Binder design against a bacterial MaoC-like domain-containing protein

Target sequence: MPLLNQDNLLDLVGQSIGTSSWIKVEQSRIDAFAECTGDRQWIHIDVERARRESPFGAPVAHGFLTLSLLPIATYELLSGLNATQSVNYGIDKLRFMSPVLVGSRVRNHMKLLAAEPREDGWTLLRTENTVEIEGQTKPALVAVSLGLFSWS

Starting binder sequence: MDKDDLFDSDLSERIIDAALFAIEFMKKEFKAGTGKSYREIYREAKAKLDEYLEDHGLDDIDLQVLVYIDDDNNFYGAEMYVSPK

In silico complex, binder last:
């Protein structure tokens, strides 16, 4: 695929931008997220209780932890855009679709929904992000993200 | 079913009704104090939920509901996961 730029980006509307690298969701990552956010529900951090009592037999990541991995996956995928600056504007839609058990690997599949160039040199991108769980057909989540990108 | 359908407002309301049905079942089971484990109650609730989904024309939906129960067996929150089958 040729390097993306503001001019050829519009040709990709409706198409896949790519798939990010795998990220492993280890217990240490879940524990750090719980500490950072204060969400210490037993199903995420109480390893022994989750083993005994969880319907999954293991701790599960916070849904928002999985969402929080999108920025680094987005940066990886959009590095081919040659953009010099970016702004994370927000999320239009989000659904949590499957639990992410401790030790799972996840990666993002990004589809370009819209690209709206602006007169100020920024382009507004709307992307559909589907977070895959390795070995499963159902994704962890689907999110429509908004970002601004600049090429100078 | 397409994952984009999950954002349809009418479907979302029906999914919410199903989730609340499962929550009420689990609340009653925990409050009854039968000695069943969380996992046992969850499995029973999931079976009831799957029947409910089928009976309400939602048999193409997979719905999981995780309730949070405190030390006094009171419900105080839940998480849900929804996907096409």
């Amino acid at each position: 695929m040729p390097l993306l730029n503001q001019d050829n980006l519009l040709d990709l509307v409706g198409q896949s931008i790519g798939t990010s690298s795998w990220i492993k969701v280890e217990q240490s990552r879940i524990d750090a997220f719980a500490e950072c956010t204060g969400d210490r529900q037993w199903i995420h951090i109480d390893v022994e209780r989750a083993r005994r009592e969880s319907p999954f037999g293991a701790p599960v990541a916070h849904g928002f932890l999985t969402l929080s991995l999108l920025p680094i996956a987005t940066y990886e995928l959009l590095s081919g855009l040659n953009a010099t600056q970016s702004v994370n504007y927000g999320i239009d839609k989000l659904r949590f679709m499957s639990p992410v058990l401790v030790g799972s690997r996840v990666r993002n599949h990004m589809k370009l929904l819209a690209a709206e160039p602006r007169e100020d040199g920024w382009t507004l991108l709307r992307t559909e992000n589907t977070v895959e769980i390795e070995g499963q057909t159902k994704p962890a989540l689907v999110a429509v993200s908004l970002g601004l990108f600049s090429w100078s | 079913m397409d994952k984009d359908d999950l954002f349809d407002s009418d479907l979302s309301e029906r999914i919410i009704d199903a989730a609340l049905f499962a929550i009420e079942f689990m609340k009653k089971e925990f409050k009854a104090g039968t000695g069943k484990s969380y996992r046992e109650i969850y499995r029973e609730a999931k079976a009831k939920l799957d029947e409910y989904l089928e009976d309400h024309g939602l048999d193409d939906i997979d719905l999981q509901v995780l309730v949070y129960i405190d030390d006094d067996n009171n419900f105080y929150g839940a998480e849900m996961y929804v996907s096409p089958k």

All structures and binding outcomes described here were predicted by computation, and none came from an assay.

1. The first candidate had glutamate in place of binder Ser9, which made no steady contact, and leucine in place of Tyr76, which hydrogen-bonded to and rested against target Gln41. The target was predicted to be bound better than by the starting design, and this candidate became the incumbent. Glu9 stayed free and Leu76 only grazed Gln41, while binder Ser12 gained a hydrogen bond to target Arg95. That bond may have helped, but neither replacement could be credited alone.

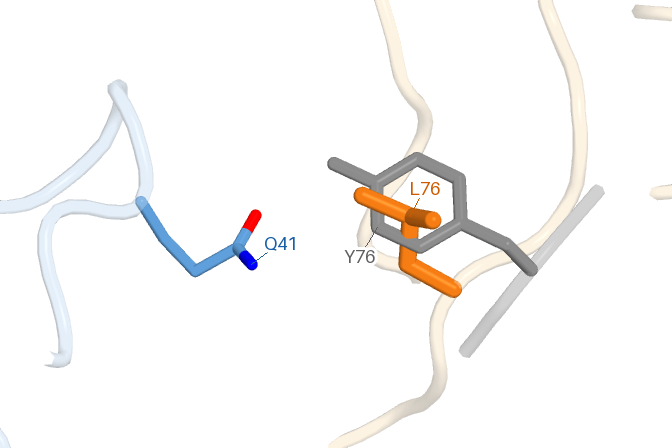
Leucine in place of Tyr76 near target Gln41, with the old side chain gray, the new one orange and target residues blue. The close-ups each come from a single predicted structure, whose polar contacts are dashed; only those that persist from model to model count as bonds in the text.

2. Tyrosine went in place of Phe7, which lay against target Lys93, Leu94, Arg95 and Val142, and methionine in place of Tyr42, which touched target Pro55. The modelled complex formed less readily than the incumbent's. Met42 still met Pro55, but Tyr7 lost Leu94 and Val142, and neighbouring binder contacts lapsed. The added hydroxyl may have suited this partly nonpolar patch poorly.

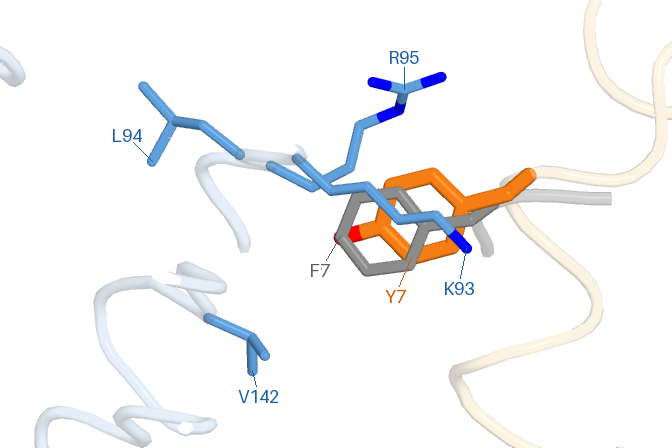
Tyrosine in place of Phe7, with target Lys93, Leu94, Arg95 and Val142.

3. Leucine stood in place of Gln64, which skimmed target Phe56 and Pro99, and glutamine in place of Asp71, which skimmed target Arg49. The pair seemed to leave predicted affinity intact, and the incumbent stayed. Leu64 settled against Pro99 and Gln71 had no lasting partner, suggesting that both positions were peripheral.

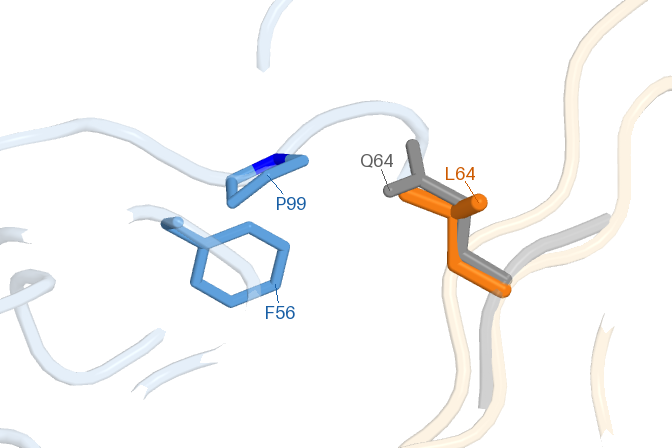
Leucine in place of Gln64, with target Phe56 and Pro99.

4. This candidate had proline in place of Leu6, which contacted target Met97, and tyrosine in place of Phe7, on the patch around target Leu94. The computed effect on binding was strongly negative. Pro6 lost Met97, Tyr7 lost Leu94 despite hydrogen-bonding to the Val142 backbone, and binder Lys3 lost its contacts, including a salt bridge to target Glu128. Proline, lacking an amide hydrogen, probably distorted the first helix.

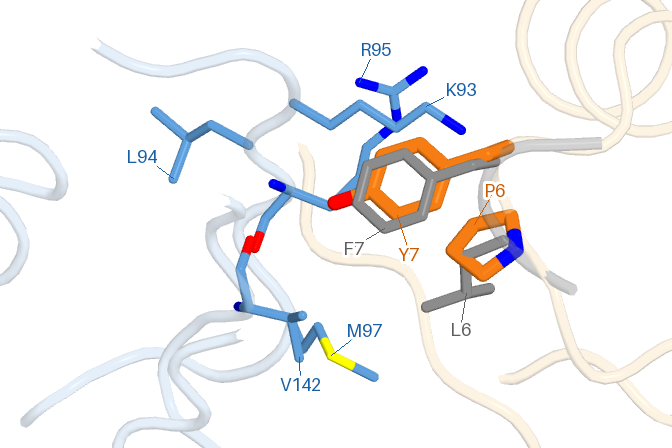
Proline and tyrosine in place of Leu6 and Phe7, with target Leu94, Arg95, Met97 and Val142.

5. Serine went in place of Asp62, salt-bridged to target Lys138; phenylalanine in place of Leu66, nestled against target Ile43, Pro55 and Phe56; and arginine in place of Lys85, which brushed Lys138. Predicted engagement of the target waned. Arg85 remained marginal, Ser62 offered only a hydrogen bond, and Phe66 lost Ile43. The missing charge or the ring's poorer fit could have been responsible.

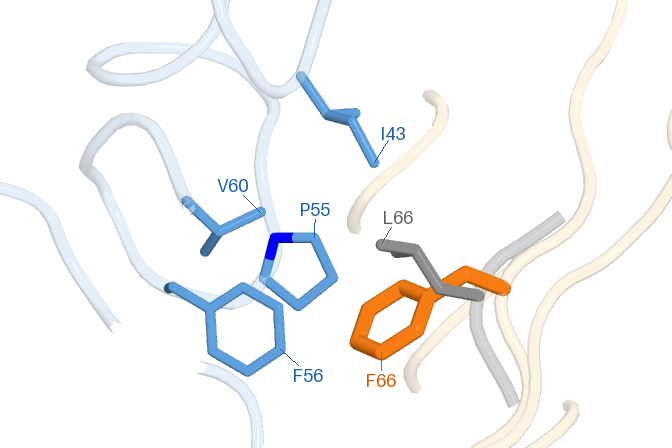
Phenylalanine in place of Leu66, with target Ile43, Pro55 and Phe56.

6. Asparagine was put in place of Gln64, at the fringe of target Phe56 and Pro99, and methionine in place of Glu79, which grazed target Gly63. The modelled grip neither tightened nor loosened, so the incumbent stood. Met79 reached target Phe96, while Asn64 disengaged and binder Lys3 left target Thr130, perhaps offsetting the gain.

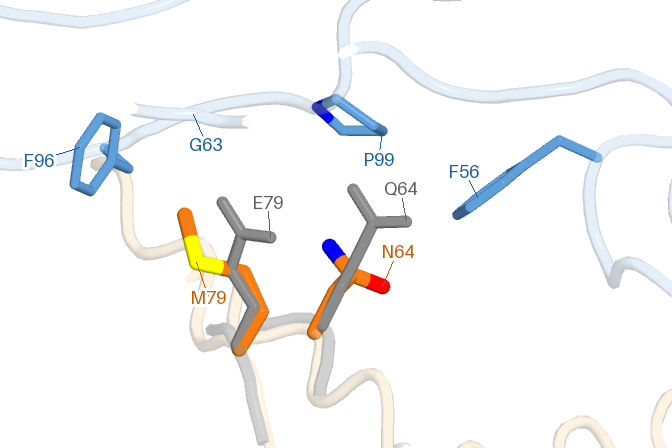
Asparagine and methionine in place of Gln64 and Glu79, with target Phe56, Gly63, Phe96 and Pro99.

7. The replacements were tyrosine in place of Phe7, beside target Leu94; glutamine in place of Tyr81, which covered target Phe96 through Pro99; and tyrosine in place of Val82, whose backbone hydrogen-bonded to that of Phe96. The target was expected to be bound far worse than by the incumbent. No reliable arrangement of the complex emerged, so contacts could not be read. Disturbing a helix and a strand at the interface together may have been too much.

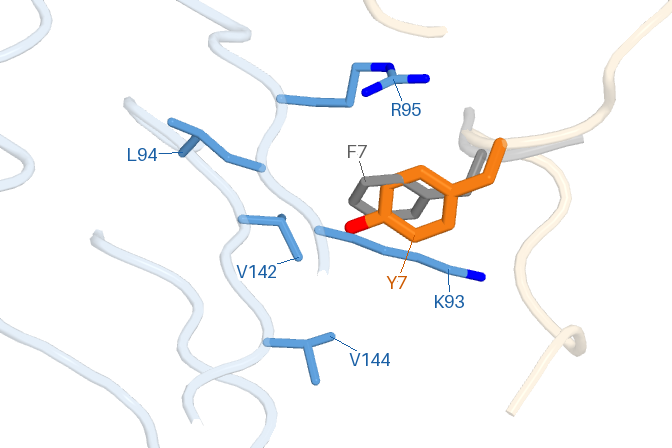
Tyrosine in place of Phe7, with target Lys93, Leu94, Arg95, Val142 and Val144.

8. Lysine stood in place of Ile69, and phenylalanine in place of both Leu76 and Met80. The old residues lightly touched target Gln41 and Trp42, Gln41, and Phe96, respectively. The candidate was predicted to associate less readily than the incumbent. Phe76 leaned on Gln41 and Phe80 added little, but Lys69 came near target Arg49, where like charges probably repelled.

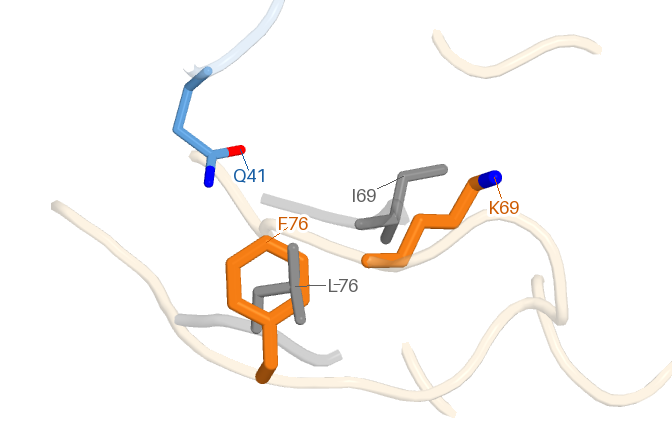
Lysine and phenylalanine in place of Ile69 and Leu76, with target Gln41.

9. Glutamine went in place of Lys3, which paired with target Glu128 and touched Thr130 and Val142, and methionine in place of Leu76, at the edge of target Gln41. Computed affinity seemed unaltered, and the incumbent remained. Met76 drifted free, while Gln3 kept Val142 and hydrogen-bonded to Thr130, which may have compensated for the salt bridge.

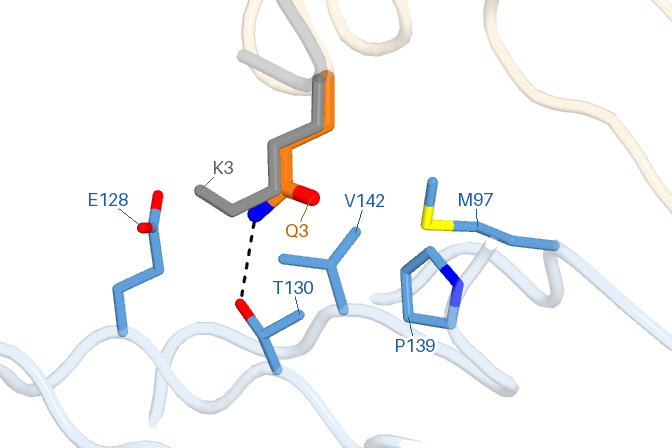
Glutamine in place of Lys3, with target Glu128, Thr130 and Val142.

10. This candidate had glutamine in place of Ser12, hydrogen-bonded to target Arg95, and aspartate in place of Tyr42, against target Pro55. The predicted effect on binding was negative. Both contacts survived and others formed, although binder Lys3 left target Thr130 and Leu6 left Met97. A small carboxylate was plausibly a poorer partner for proline than an aromatic ring.

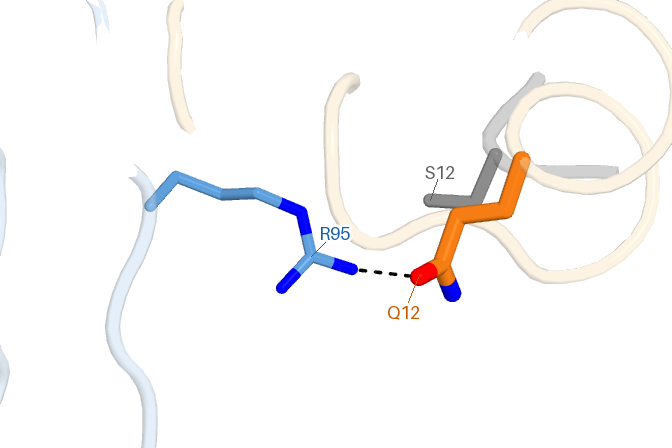
Glutamine in place of Ser12, with target Arg95.

11. Serine was put in place of Tyr38, which rested on target Trp42 and Pro55; phenylalanine in place of Gln64, marginally touching target Phe56 and Pro99; and methionine in place of Tyr81, along target Phe96 through Pro99. Modelled engagement waned sharply. Met81 kept its partners and Phe64 found none, while Ser38 met only target Glu53 and binder Ser12 lost its hydrogen bond. Uncovering Trp42 and Pro55 was a likely cost.

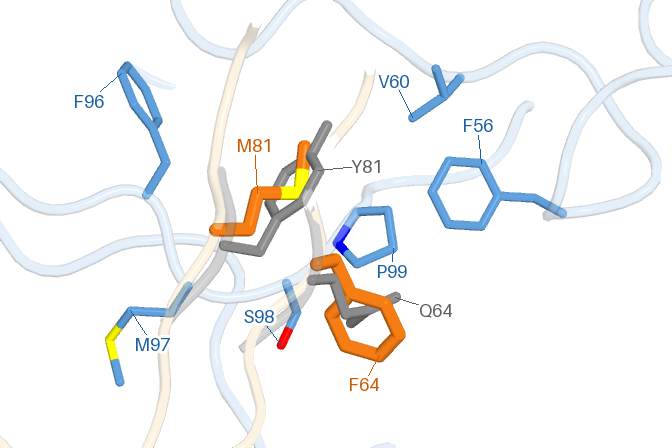
Phenylalanine and methionine in place of Gln64 and Tyr81, with target Phe56 and Phe96 through Pro99.

12. Lysine went in place of Gln64, which brushed target Phe56 and Pro99, and glutamine in place of Glu79, which brushed target Gly63. The predicted grip tightened, making this candidate the incumbent. Both new side chains made only glancing contacts, but binder Leu6 gained a backbone hydrogen bond to target Arg95. Shedding negative charge may have helped, though the local contacts explained little.

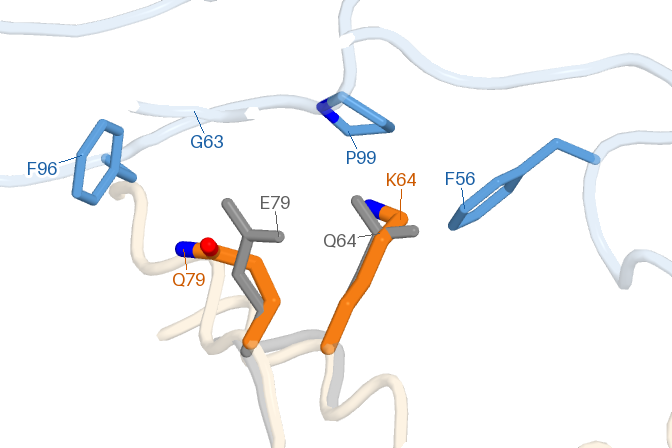
Lysine and glutamine in place of Gln64 and Glu79, with target Phe56, Gly63, Phe96 and Pro99.

13. Phenylalanine stood in place of Arg43, which had no steady partner; asparagine in place of Lys64, grazing target Phe56 and Pro99; and isoleucine in place of Met80, grazing target Phe96. The target was predicted to be bound about as well as by the incumbent, which was retained. Phe43 reached target Pro55 and binder Asp71 paired with target Arg49, but binder Leu6 lost Arg95 and Met97. Gains and losses possibly cancelled.

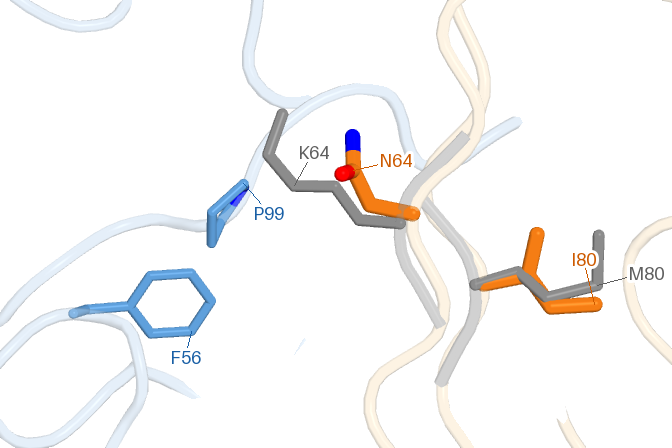
Asparagine and isoleucine in place of Lys64 and Met80, with target Phe56 and Pro99.

14. The candidate carried aspartate in place of Ile16 and arginine in place of Lys48, neither in steady contact, and tryptophan in place of Tyr42, against target Pro55. It associated more readily in the model and became the incumbent. Of the three, only Trp42 touched the target, again at Pro55. Its broader ring may have covered the proline better, although the replacement was not tested alone.

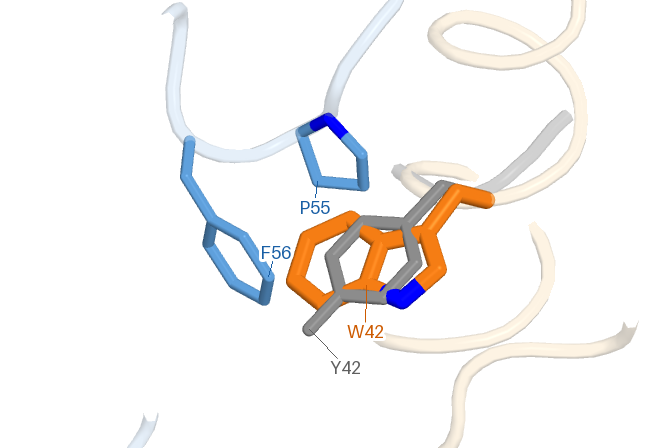
Tryptophan in place of Tyr42, with target Pro55 and Phe56.

15. Alanine went in place of both Asp17, which lacked a steady contact, and Ser83, which touched target Met97 and hydrogen-bonded to Lys138. Predicted affinity seemed intact, and the incumbent stayed. Ala83 lay against both target residues, suggesting that the hydroxyl was dispensable.

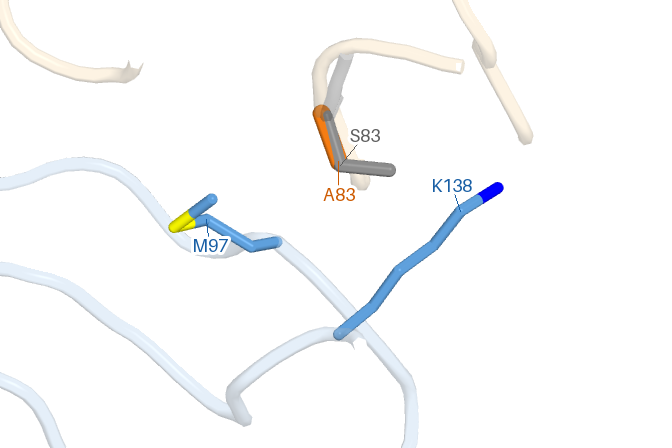
Alanine in place of Ser83, with target Met97 and Lys138.

16. Asparagine was put in place of Asp62, the partner of target Lys138, and alanine in place of Leu66, amid target Ile43, Pro55 and Phe56. The modelled effect on binding was severely negative. Asn62 hardly reached Lys138, and Ala66 retained only Phe56. New contacts elsewhere apparently could not repay a lost ion pair and an underfilled hydrophobic site.

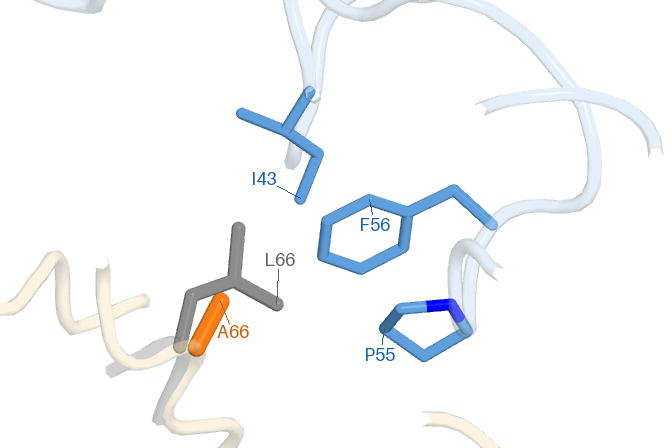
Alanine in place of Leu66, with target Ile43, Pro55 and Phe56.

17. Asparagine stood in place of both Phe7, on the patch around target Leu94, and Pro84, whose backbone hydrogen-bonded to target Lys138. Computed engagement waned. Asn84 preserved that bond, but Asn7 merely skimmed target Lys93, and binder Leu6 lost Arg95 and Met97. A small polar amide probably could not seat the helix as the phenyl ring had.

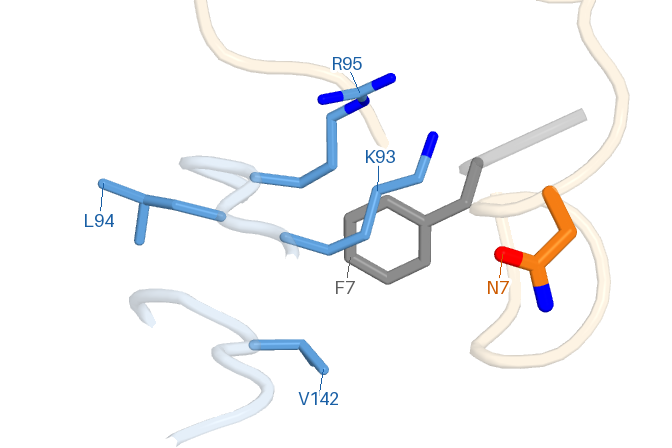
Asparagine in place of Phe7, with target Lys93, Leu94, Arg95 and Val142.

18. Glutamate went in place of Asp62, salt-bridged to target Lys138, and tyrosine in place of Lys64, at the rim of target Phe56 and Pro99. The expected grip was about the same, and the incumbent stood. Tyr64 made no lasting contact, while Glu62 kept the bridge, suggesting that charge mattered more there than length.

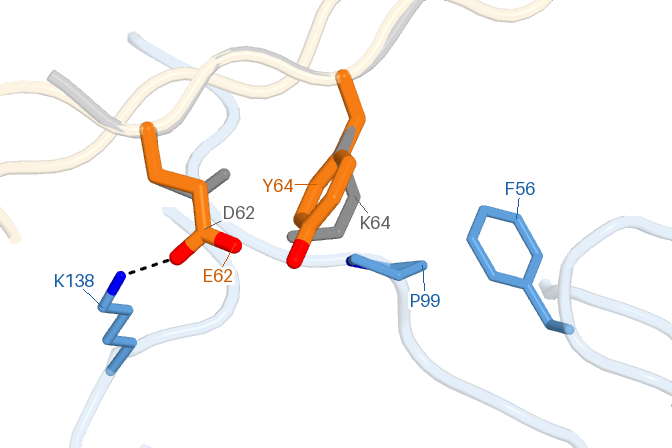
Glutamate and tyrosine in place of Asp62 and Lys64, with target Phe56, Pro99 and Lys138.

19. This candidate had isoleucine in place of Phe7, beside target Leu94, and tyrosine in place of Arg39, which hydrogen-bonded to the target backbone from Arg51 through Ser54. The target was predicted to be bound far worse than by the incumbent. Ile7 lost Leu94 and Val142, and Tyr39 only touched target Pro55. Tyrosine presumably could not match a guanidinium group in serving several carbonyls at a helix end, though either replacement could have contributed.

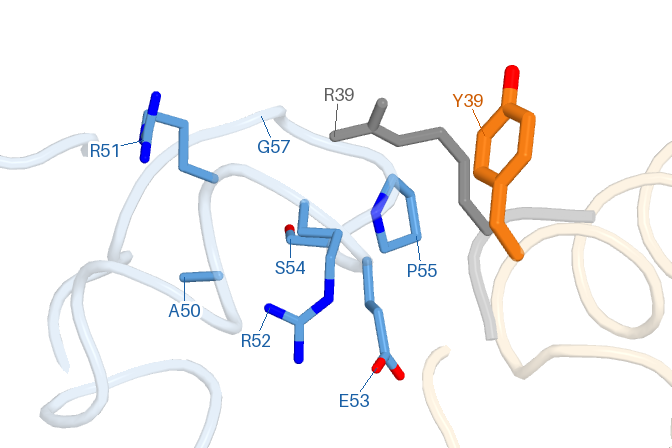
Tyrosine in place of Arg39, with target Ala50 through Pro55 and Gly57.

Candidate 14 was the best overall, with a confidently modelled interface and far better predicted binding than the starting design. It carried Glu9, Asp16, Trp42, Arg48, Lys64, Leu76 and Gln79.

Final binder sequence: MDKDDLFDEDLSERIDDAALFAIEFMKKEFKAGTGKSYREIWREAKARLDEYLEDHGLDDIDLKVLVYIDDDNNFLGAQMYVSPK

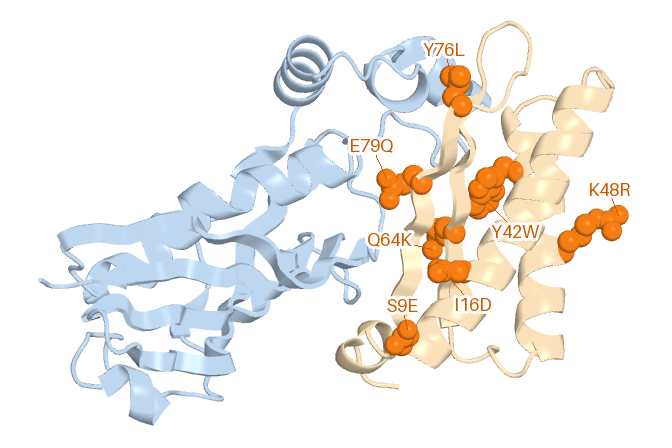
The final complex, with the target pale blue, the binder pale orange and side chains that differ from the start as orange spheres.

Since replacements always came in groups, the preferences at single positions remained inferences. Along the target's Lys93 to Pro99 stretch, the predictions favored binder Leu6, Phe7 and Tyr81, with a backbone hydrogen bond from Val82. Around target Pro55, they favored aromatic rings at binder positions 38 and 42, leucine at 66, and Arg39 bonding to the adjacent target backbone. Target Lys138 was best met by a carboxylate at binder position 62, whereas positions 3, 64 and 83 tolerated change. The predictions disfavored giving up Phe7 or Arg39, proline at position 6, shrinking Tyr38, resizing Leu66, and placing positive charge near target Arg49.